Client: The target is a polyketide cyclase from Actinomycetes: MDPNHYRFRGVWRLAAPAPEVFAALEDVQSYPLWWPEIREVRQTGEESGEVVVRALLPYRLVIGLESRRRDPAAGVLEAAMWGDLDGWSRFTVTPDGRGSRVLFEEDTRPGKALLRRLALPLHPVFRANHAVMMRRGRRGLAGYLGIS

The starting nanobody, numbered sequentially along its chain, is: QVQLQESGGGLVQAGGSLRLSCAASGHGSSLLRMGWFRQAPGKEREFVGAINMESNSTSYADSVKDRFTISRDNAKNTVYLEMNNLKPEDTAVYYCAALASRLQSPSTILYKLYWGQGTQVTVSS

This is the structural model for those sequences.
């Protein structure tokens, strides 16, 4: 059992059609407009970039992303992650009545540079920080799409 | 970097109208989206609406649909928020925001949200 291995899974339910939700999640360069913890996005290639994240703690995380799967028909957006966090993340968007269900999944470990800066396991802090970030992300996306 | 200056805030009676302006300036940046957020005392900042600077398509929060309209001056980097049928619940500091891109290096494009200083809108009953 690795205490620095974080697995996250959660669901957003949104009152917007699945194609609209998928398009918003695919448009990573616009994340700073609706997702408060996503401060900057740097596009470094056609399918790769970096995001700068800050949530409850006074840490900025710099996370490299490279697309592993972009499948509009299946509703899947998946990226490899490296840098301050190593692993992968995935959104799966499916219809749910007249709205949408977004399953998010993450499997991450802190990178070596982050471990040096913090010196201690951050298990409960990382989980709390992630929970706040995902709750605010859901709320921000709902507002951005015009569905309170 | 991008600098935003809001104007047009003030005191207005319920049922009245007000027009906010946001002028954008900056070197070497392309404006992708501009929009408005608001923050009432004791509440979190919330999205009001935005315009896509390439397509001119607009989006609005549900609470302001049919009352607020975003437009722009194509000759200038200026975006307007026309607020009609104002209610006391619309009282807030209104912030202009701009999502902009620029080349950070030959191989890296930076996308970042820039904020204005805010302008107060007060709707009396």

Consultant: All structures here, and all verdicts on whether binding rises, falls or holds, are computed rather than measured.

Client: Does R to H at position 33 of the nanobody reduce binding to the target?

Consultant: No, it increases predicted binding, and this mutant becomes the parent sequence. In CDR1, arginine forms a salt bridge with target D27, hydrogen-bonds to target Y144 and rests against target L33. Histidine keeps only the L33 contact, while the nanobody's E44 gains a salt bridge with target R136. A compact ring may suit this spot better than a long, charged chain.

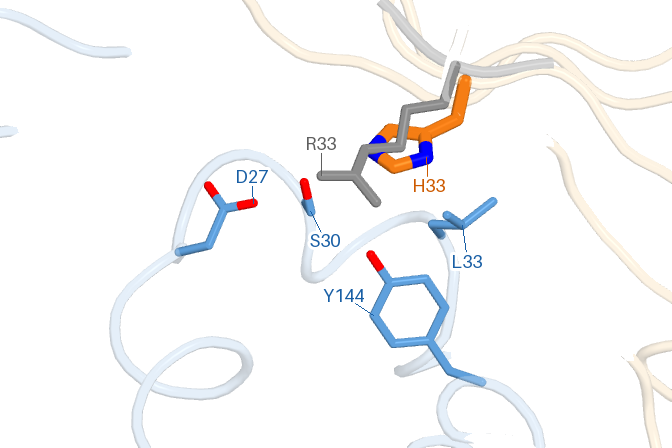
R to H at position 33, with the old side chain gray, the new one orange, and target D27, S30, L33 and Y144 blue. Each close-up shows one of several predicted models, with close polar atoms joined by dashes; only those that persist from model to model count as bonds in the text.

Client: Should I expect L to M at position 99 to boost binding?

Consultant: No, expect a steep decline. This CDR3 leucine lies against target S30 and P32, in a helical patch. Methionine keeps both and reaches target L33, and the nanobody's Q104 gains a hydrogen bond to target R42. Those contacts don't explain the loss, though methionine's flexibility may carry a cost.

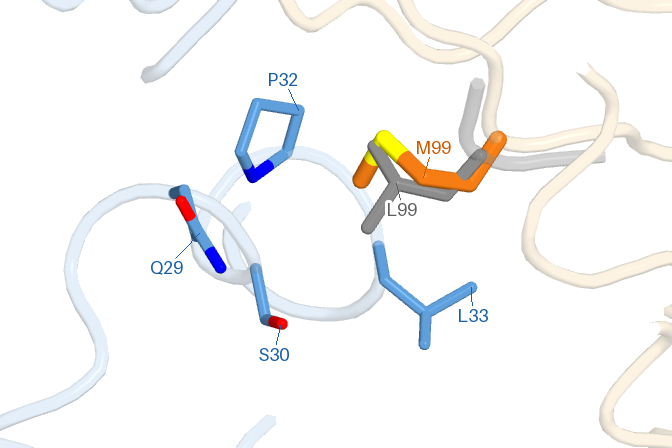
L to M at position 99, near target S30, P32 and L33.

Client: Should I prioritize K to R at position 112 when choosing which binders to make?

Consultant: No, deprioritize it; predicted binding falls. Either side chain at this CDR3 position touches target E40 and forms a salt bridge with it, so the contacts leave the preference for lysine unexplained.

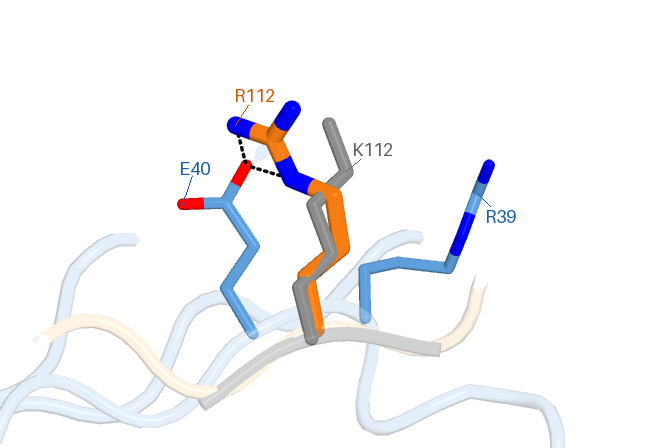
K to R at position 112, beside target R39 and E40.

Client: Would you expect L to H at position 99, S to E at position 107 and L to R at position 113, together, to help this binder engage the target?

Consultant: No, they should severely hinder engagement, and no reliable bound structure emerges. All three lie in CDR3. In the parent sequence, the leucines cover target S30, P32 and L33, while the serine only grazes target Q43 and T44. Polar or charged groups plausibly suit the greasy P32 and L33 surface poorly, but no single swap can be blamed.

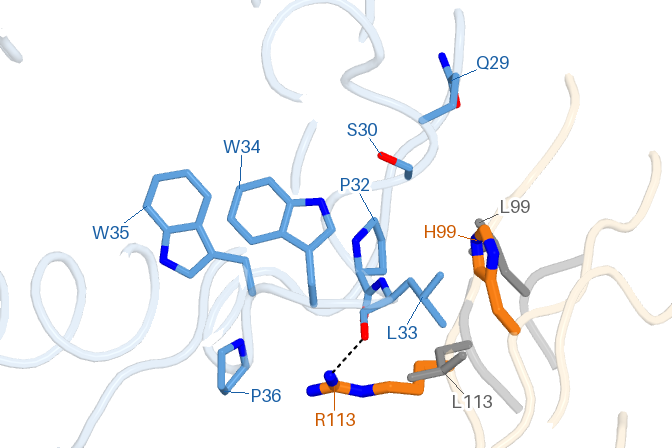
L to R at position 113 and L to H at position 99, near target S30, P32 and L33.

Client: L to F at position 99: keep or toss, binding-wise?

Consultant: Toss; predicted binding worsens. Phenylalanine stays on target P32 but trades target S30 for L33. Elsewhere, the nanobody's H33 leaves target L33, its E44 loses target R136, its F47 shifts from target G143 to I147, and its T108 meets target R42. The bulky ring seems to nudge the whole interface.

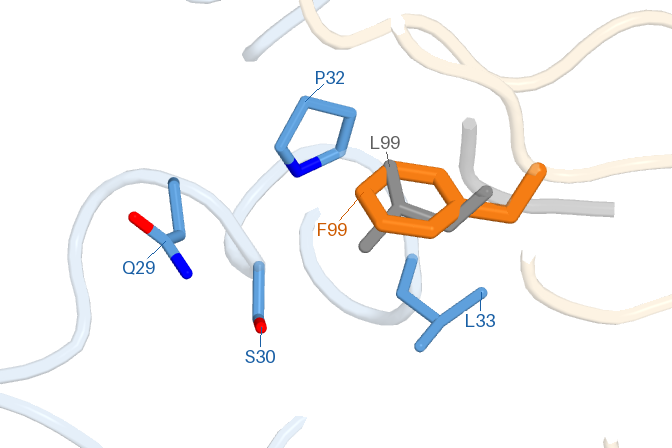
L to F at position 99, with target S30, P32 and L33.

Client: Does L to Y at position 113 reduce binding to the target?

Consultant: Yes, it sharply reduces predicted binding. Leucine fits against target P32 and L33, whereas the tyrosine mutant cannot be placed on the target with any certainty. The site probably lacks room for a large ring with a polar tip.

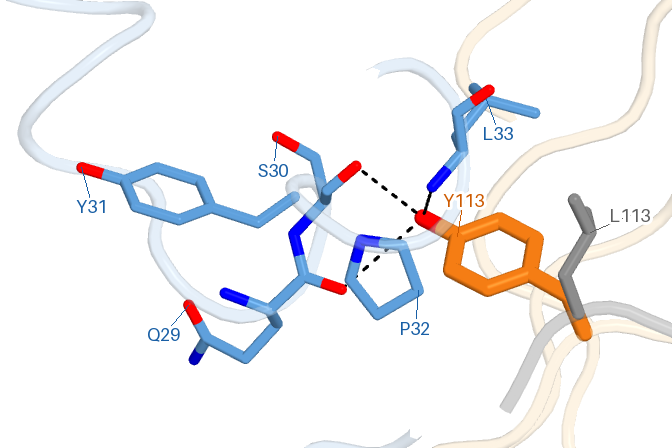
L to Y at position 113, near target Y31, P32 and L33.

Client: Should I expect L to F at position 110 to boost binding?

Consultant: No, expect a large decline. This CDR3 leucine leans on E40 in a target strand, and phenylalanine touches both E40 and target R42. The contacts show no cause, though extra bulk might strain the neighboring backbone pairing between CDR3 and that strand.

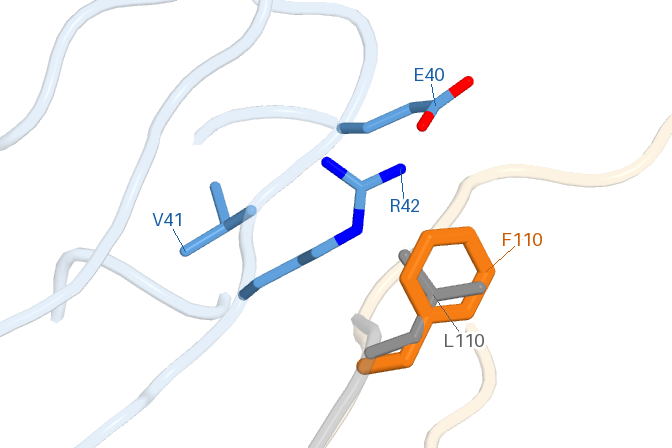
L to F at position 110, beside target E40, V41 and R42.

Client: Should I prioritize Y to N at position 111?

Consultant: No, deprioritize it; computed binding falls a long way. This CDR3 tyrosine nestles against target Q29 and V41, hydrogen-bonds to target Q43, and pairs its backbone with that of V41. Asparagine yields no convincing complex. It can form hydrogen bonds, but presumably lacks the ring's reach and packing surface.

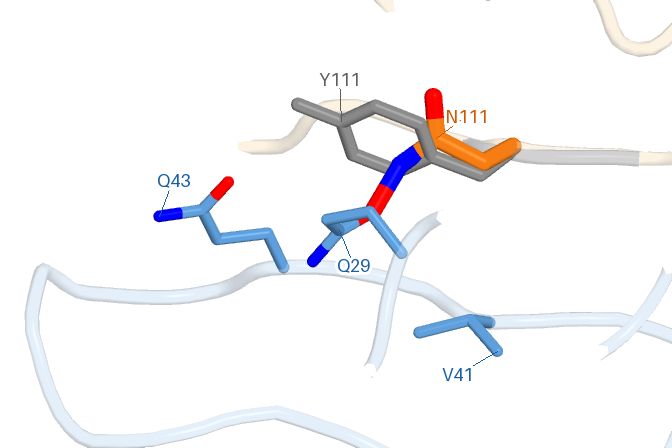
Y to N at position 111, with target Q29, V41 and Q43.

Client: Would you expect L to I at position 99 to help this binder engage the target?

Consultant: No, it should hinder engagement badly. Isoleucine contacts target P32 and L33 instead of S30 and P32. The nanobody's H33 gains a hydrogen bond to target S30, and its K65 meets target G146. Since the two side chains are the same size, shape may be the problem: isoleucine branches closer to the backbone.

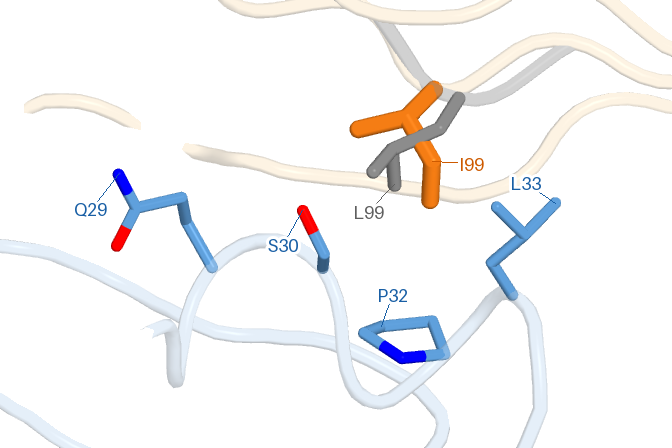
L to I at position 99, near target S30, P32 and L33.

Client: H to Q at position 33: keep or toss?

Consultant: Toss; modelled binding worsens. Glutamine keeps histidine's contact with target L33 and restores the hydrogen bond to target Y144 that arginine makes. Both residues offering that bond trail histidine, which suggests that the ring's fit matters more.

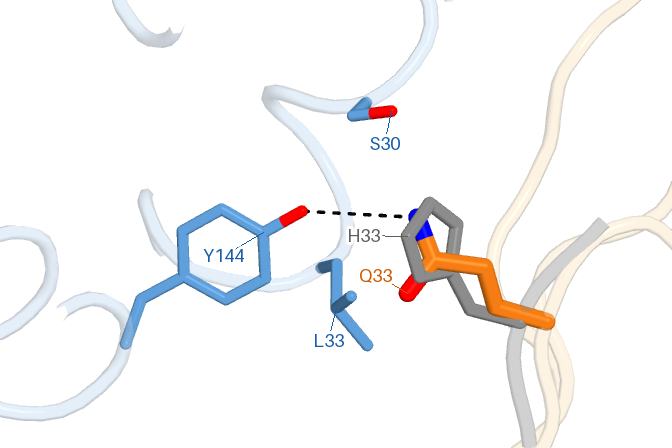
H to Q at position 33, beside target S30, L33 and Y144.

Client: Does L to P at position 113 reduce binding?

Consultant: Yes, the predicted reduction is large. Proline still touches target P32 and L33, but the nanobody's L99 slips off P32, and the salt bridges from its K112 to target E40 and its E44 to target R136 disappear. Proline's constrained backbone probably distorts CDR3.

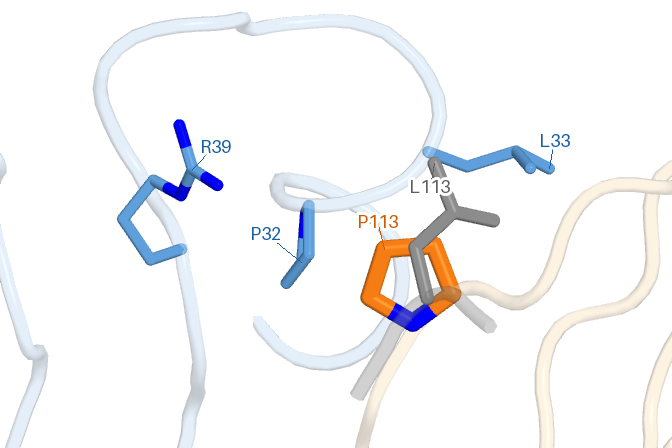
L to P at position 113, with target P32, L33 and R39.

Client: Should I expect S to G at position 107 to boost binding?

Consultant: Yes, a boost is likely, and this mutant becomes the parent sequence. Serine and glycine alike only brush target Q43 and T44, while the nanobody's framework K65 gains contact with target G146. The local contacts don't explain the gain; glycine may let CDR3 turn more comfortably.

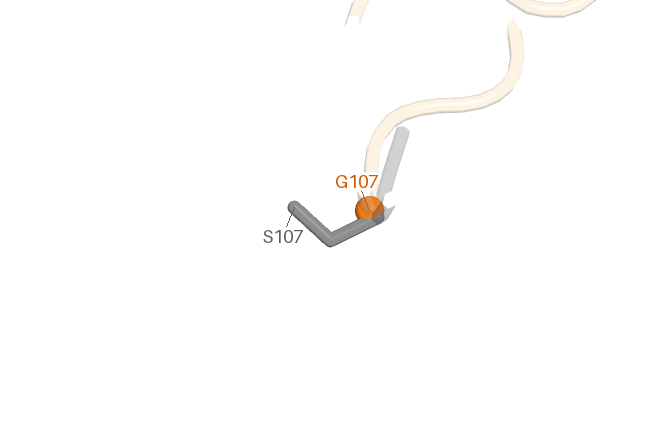
S to G at position 107, with no target residue close enough to be drawn.

Client: On this new parent sequence, should I prioritize L to I at position 99?

Consultant: No, deprioritize it; predicted binding again falls steeply. This time isoleucine retains target S30 and P32 while adding L33, and the nanobody's H33 again hydrogen-bonds to target S30. Losing the packing against S30 therefore cannot be the whole reason isoleucine fares poorly.

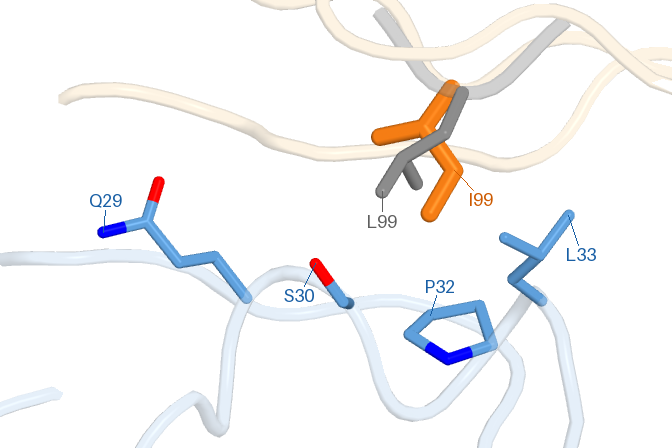
L to I at position 99, beside target Q29, S30, P32 and L33.

Client: Would you expect S to V at position 29, S to T at position 30 and Q to L at position 104, together, to help this binder engage the target?

Consultant: Yes, they should help, and all three join the parent sequence. The nanobody's positions 29 and 30, in CDR1, make no lasting target contact before or after. In CDR3, Q104 only skims target R42, whereas leucine settles against it, perhaps along the arginine's hydrocarbon stem. Because the swaps come together, none can take the credit alone.

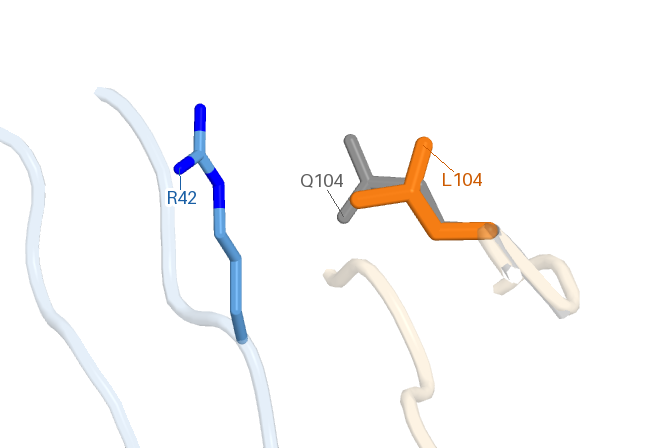
Q to L at position 104, beside target R42.

Client: V to S at position 29, H to R at position 33 and G to S at position 107, together: keep or toss?

Consultant: Toss; predicted binding worsens greatly. Each swap restores a starting residue. Position 29 still has no stable target contact, position 107 still grazes target Q43 and T44, and arginine regains target D27 and Y144 while keeping L33. The result agrees with the earlier single swaps favoring H33 and G107, though each one's share is unknown.

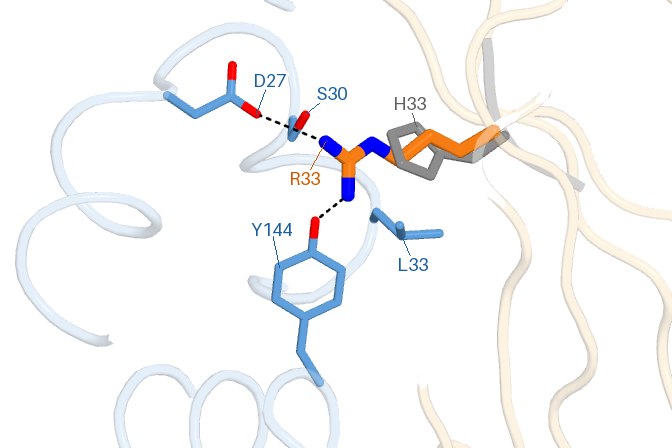
H to R at position 33, with target D27, L33 and Y144.

Client: Does Y to R at position 111 reduce binding to the target?

Consultant: Yes, it is predicted to reduce it drastically. Tyrosine engages target Q29, V41 and Q43, but arginine gives no trustworthy bound arrangement. With both short asparagine and long arginine faring badly, the flat ring seems more important than length or polarity alone.

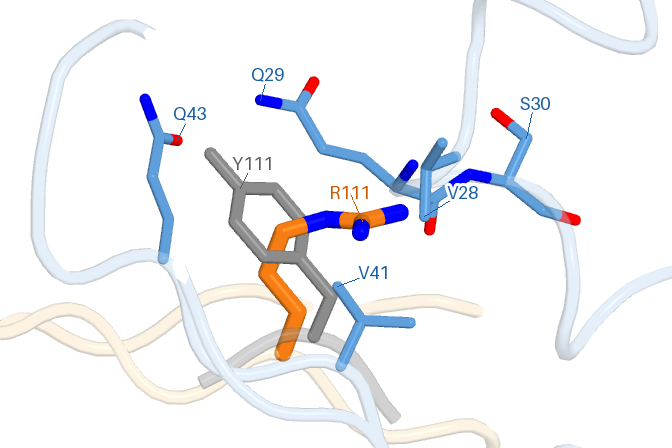
Y to R at position 111, laid onto the earlier design's pose, near target Q29, V41 and Q43.

Client: Should I expect L to I at position 104 to boost binding?

Consultant: No, expect essentially no change, so the parent sequence keeps leucine. Isoleucine loses the steady contact with target R42 at no clear cost, which suggests that this contact contributes little.

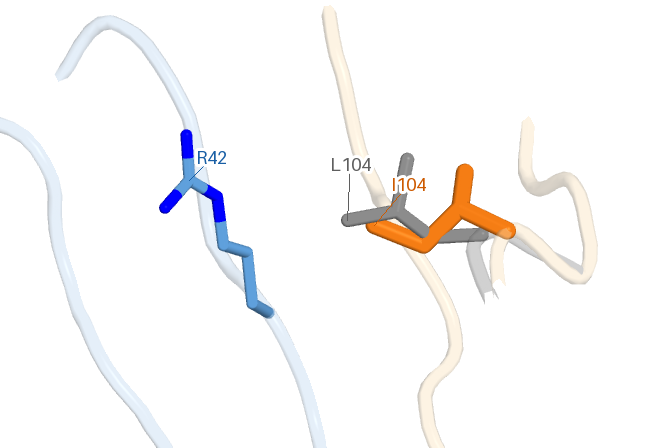
L to I at position 104, beside target R42.

Client: Should I prioritize a mutant combining L to D at position 99, I to R at position 109 and Y to F at position 111?

Consultant: No, deprioritize it; predicted binding plunges, and the mutant has no dependable placement on the target. In the parent sequence, L99 covers target S30 and P32, I109 pairs backbone to backbone with target Q43, and Y111 also hydrogen-bonds to Q43. Aspartate may bury a charge, arginine may disturb the pairing, and phenylalanine lacks tyrosine's hydroxyl, but these effects cannot be separated.

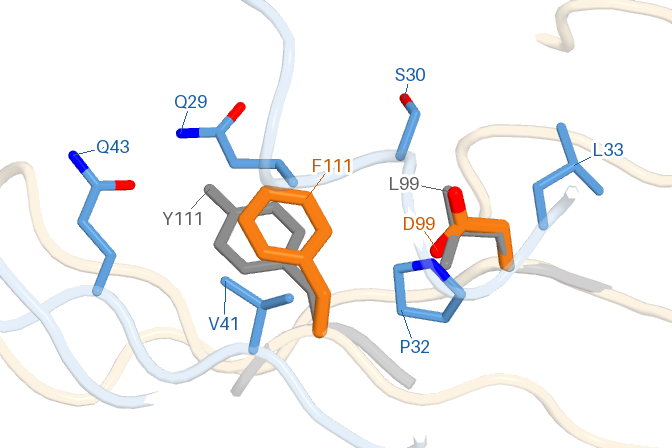
Y to F at position 111 and L to D at position 99, laid onto the earlier design's pose, near target S30, P32, V41 and Q43.

Client: Which design comes out best overall?

Consultant: The one carrying S to V at position 29, S to T at position 30, R to H at position 33, Q to L at position 104 and S to G at position 107. It is predicted to bind far better than the start, and its interface is modelled with confidence. Its sequence is: QVQLQESGGGLVQAGGSLRLSCAASGHGVTLLHMGWFRQAPGKEREFVGAINMESNSTSYADSVKDRFTISRDNAKNTVYLEMNNLKPEDTAVYYCAALASRLLSPGTILYKLYWGQGTQVTVSS

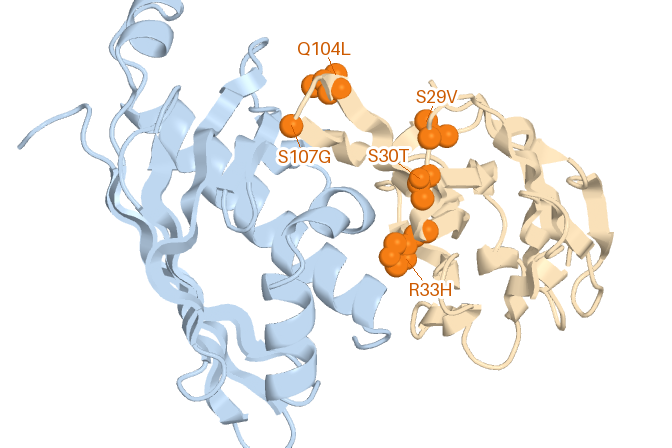
The whole final complex, with the target pale blue, the binder pale orange, and side chains that differ from the start as orange spheres.

Client: What does this target want from a binder?

Consultant: The predictions favor closely fitted cover for the target's helical patch at S30, P32 and L33, supplied by the nanobody's L99, L113, H33 and F37. Leucine beats every replacement tried at 99 and 113, and histidine beats arginine and glutamine at 33.

Along the target strand from E40 to Q43, they favor CDR3 backbone pairing through I109 and Y111, with leucine at 110, the tyrosine ring at 111 and lysine at 112. Glycine is preferred to serine at 107, while 104 accepts leucine or isoleucine. The framework completes the modelled interface, with E44 on target R136 and R139, F47 on target G143 and Y144, and K65 on target G146, although no swap tests these positions or F37.

The predictions argue against aromatic bulk at 99, 110 and 113, methionine or isoleucine at 99, proline at 113 and nonaromatic polar residues at 111. Charge at 99 or 113 also looks risky, though it appears only in combined mutants. Extra contacts alone are a poor reason to choose a swap, since several mutants gain them while losing predicted binding.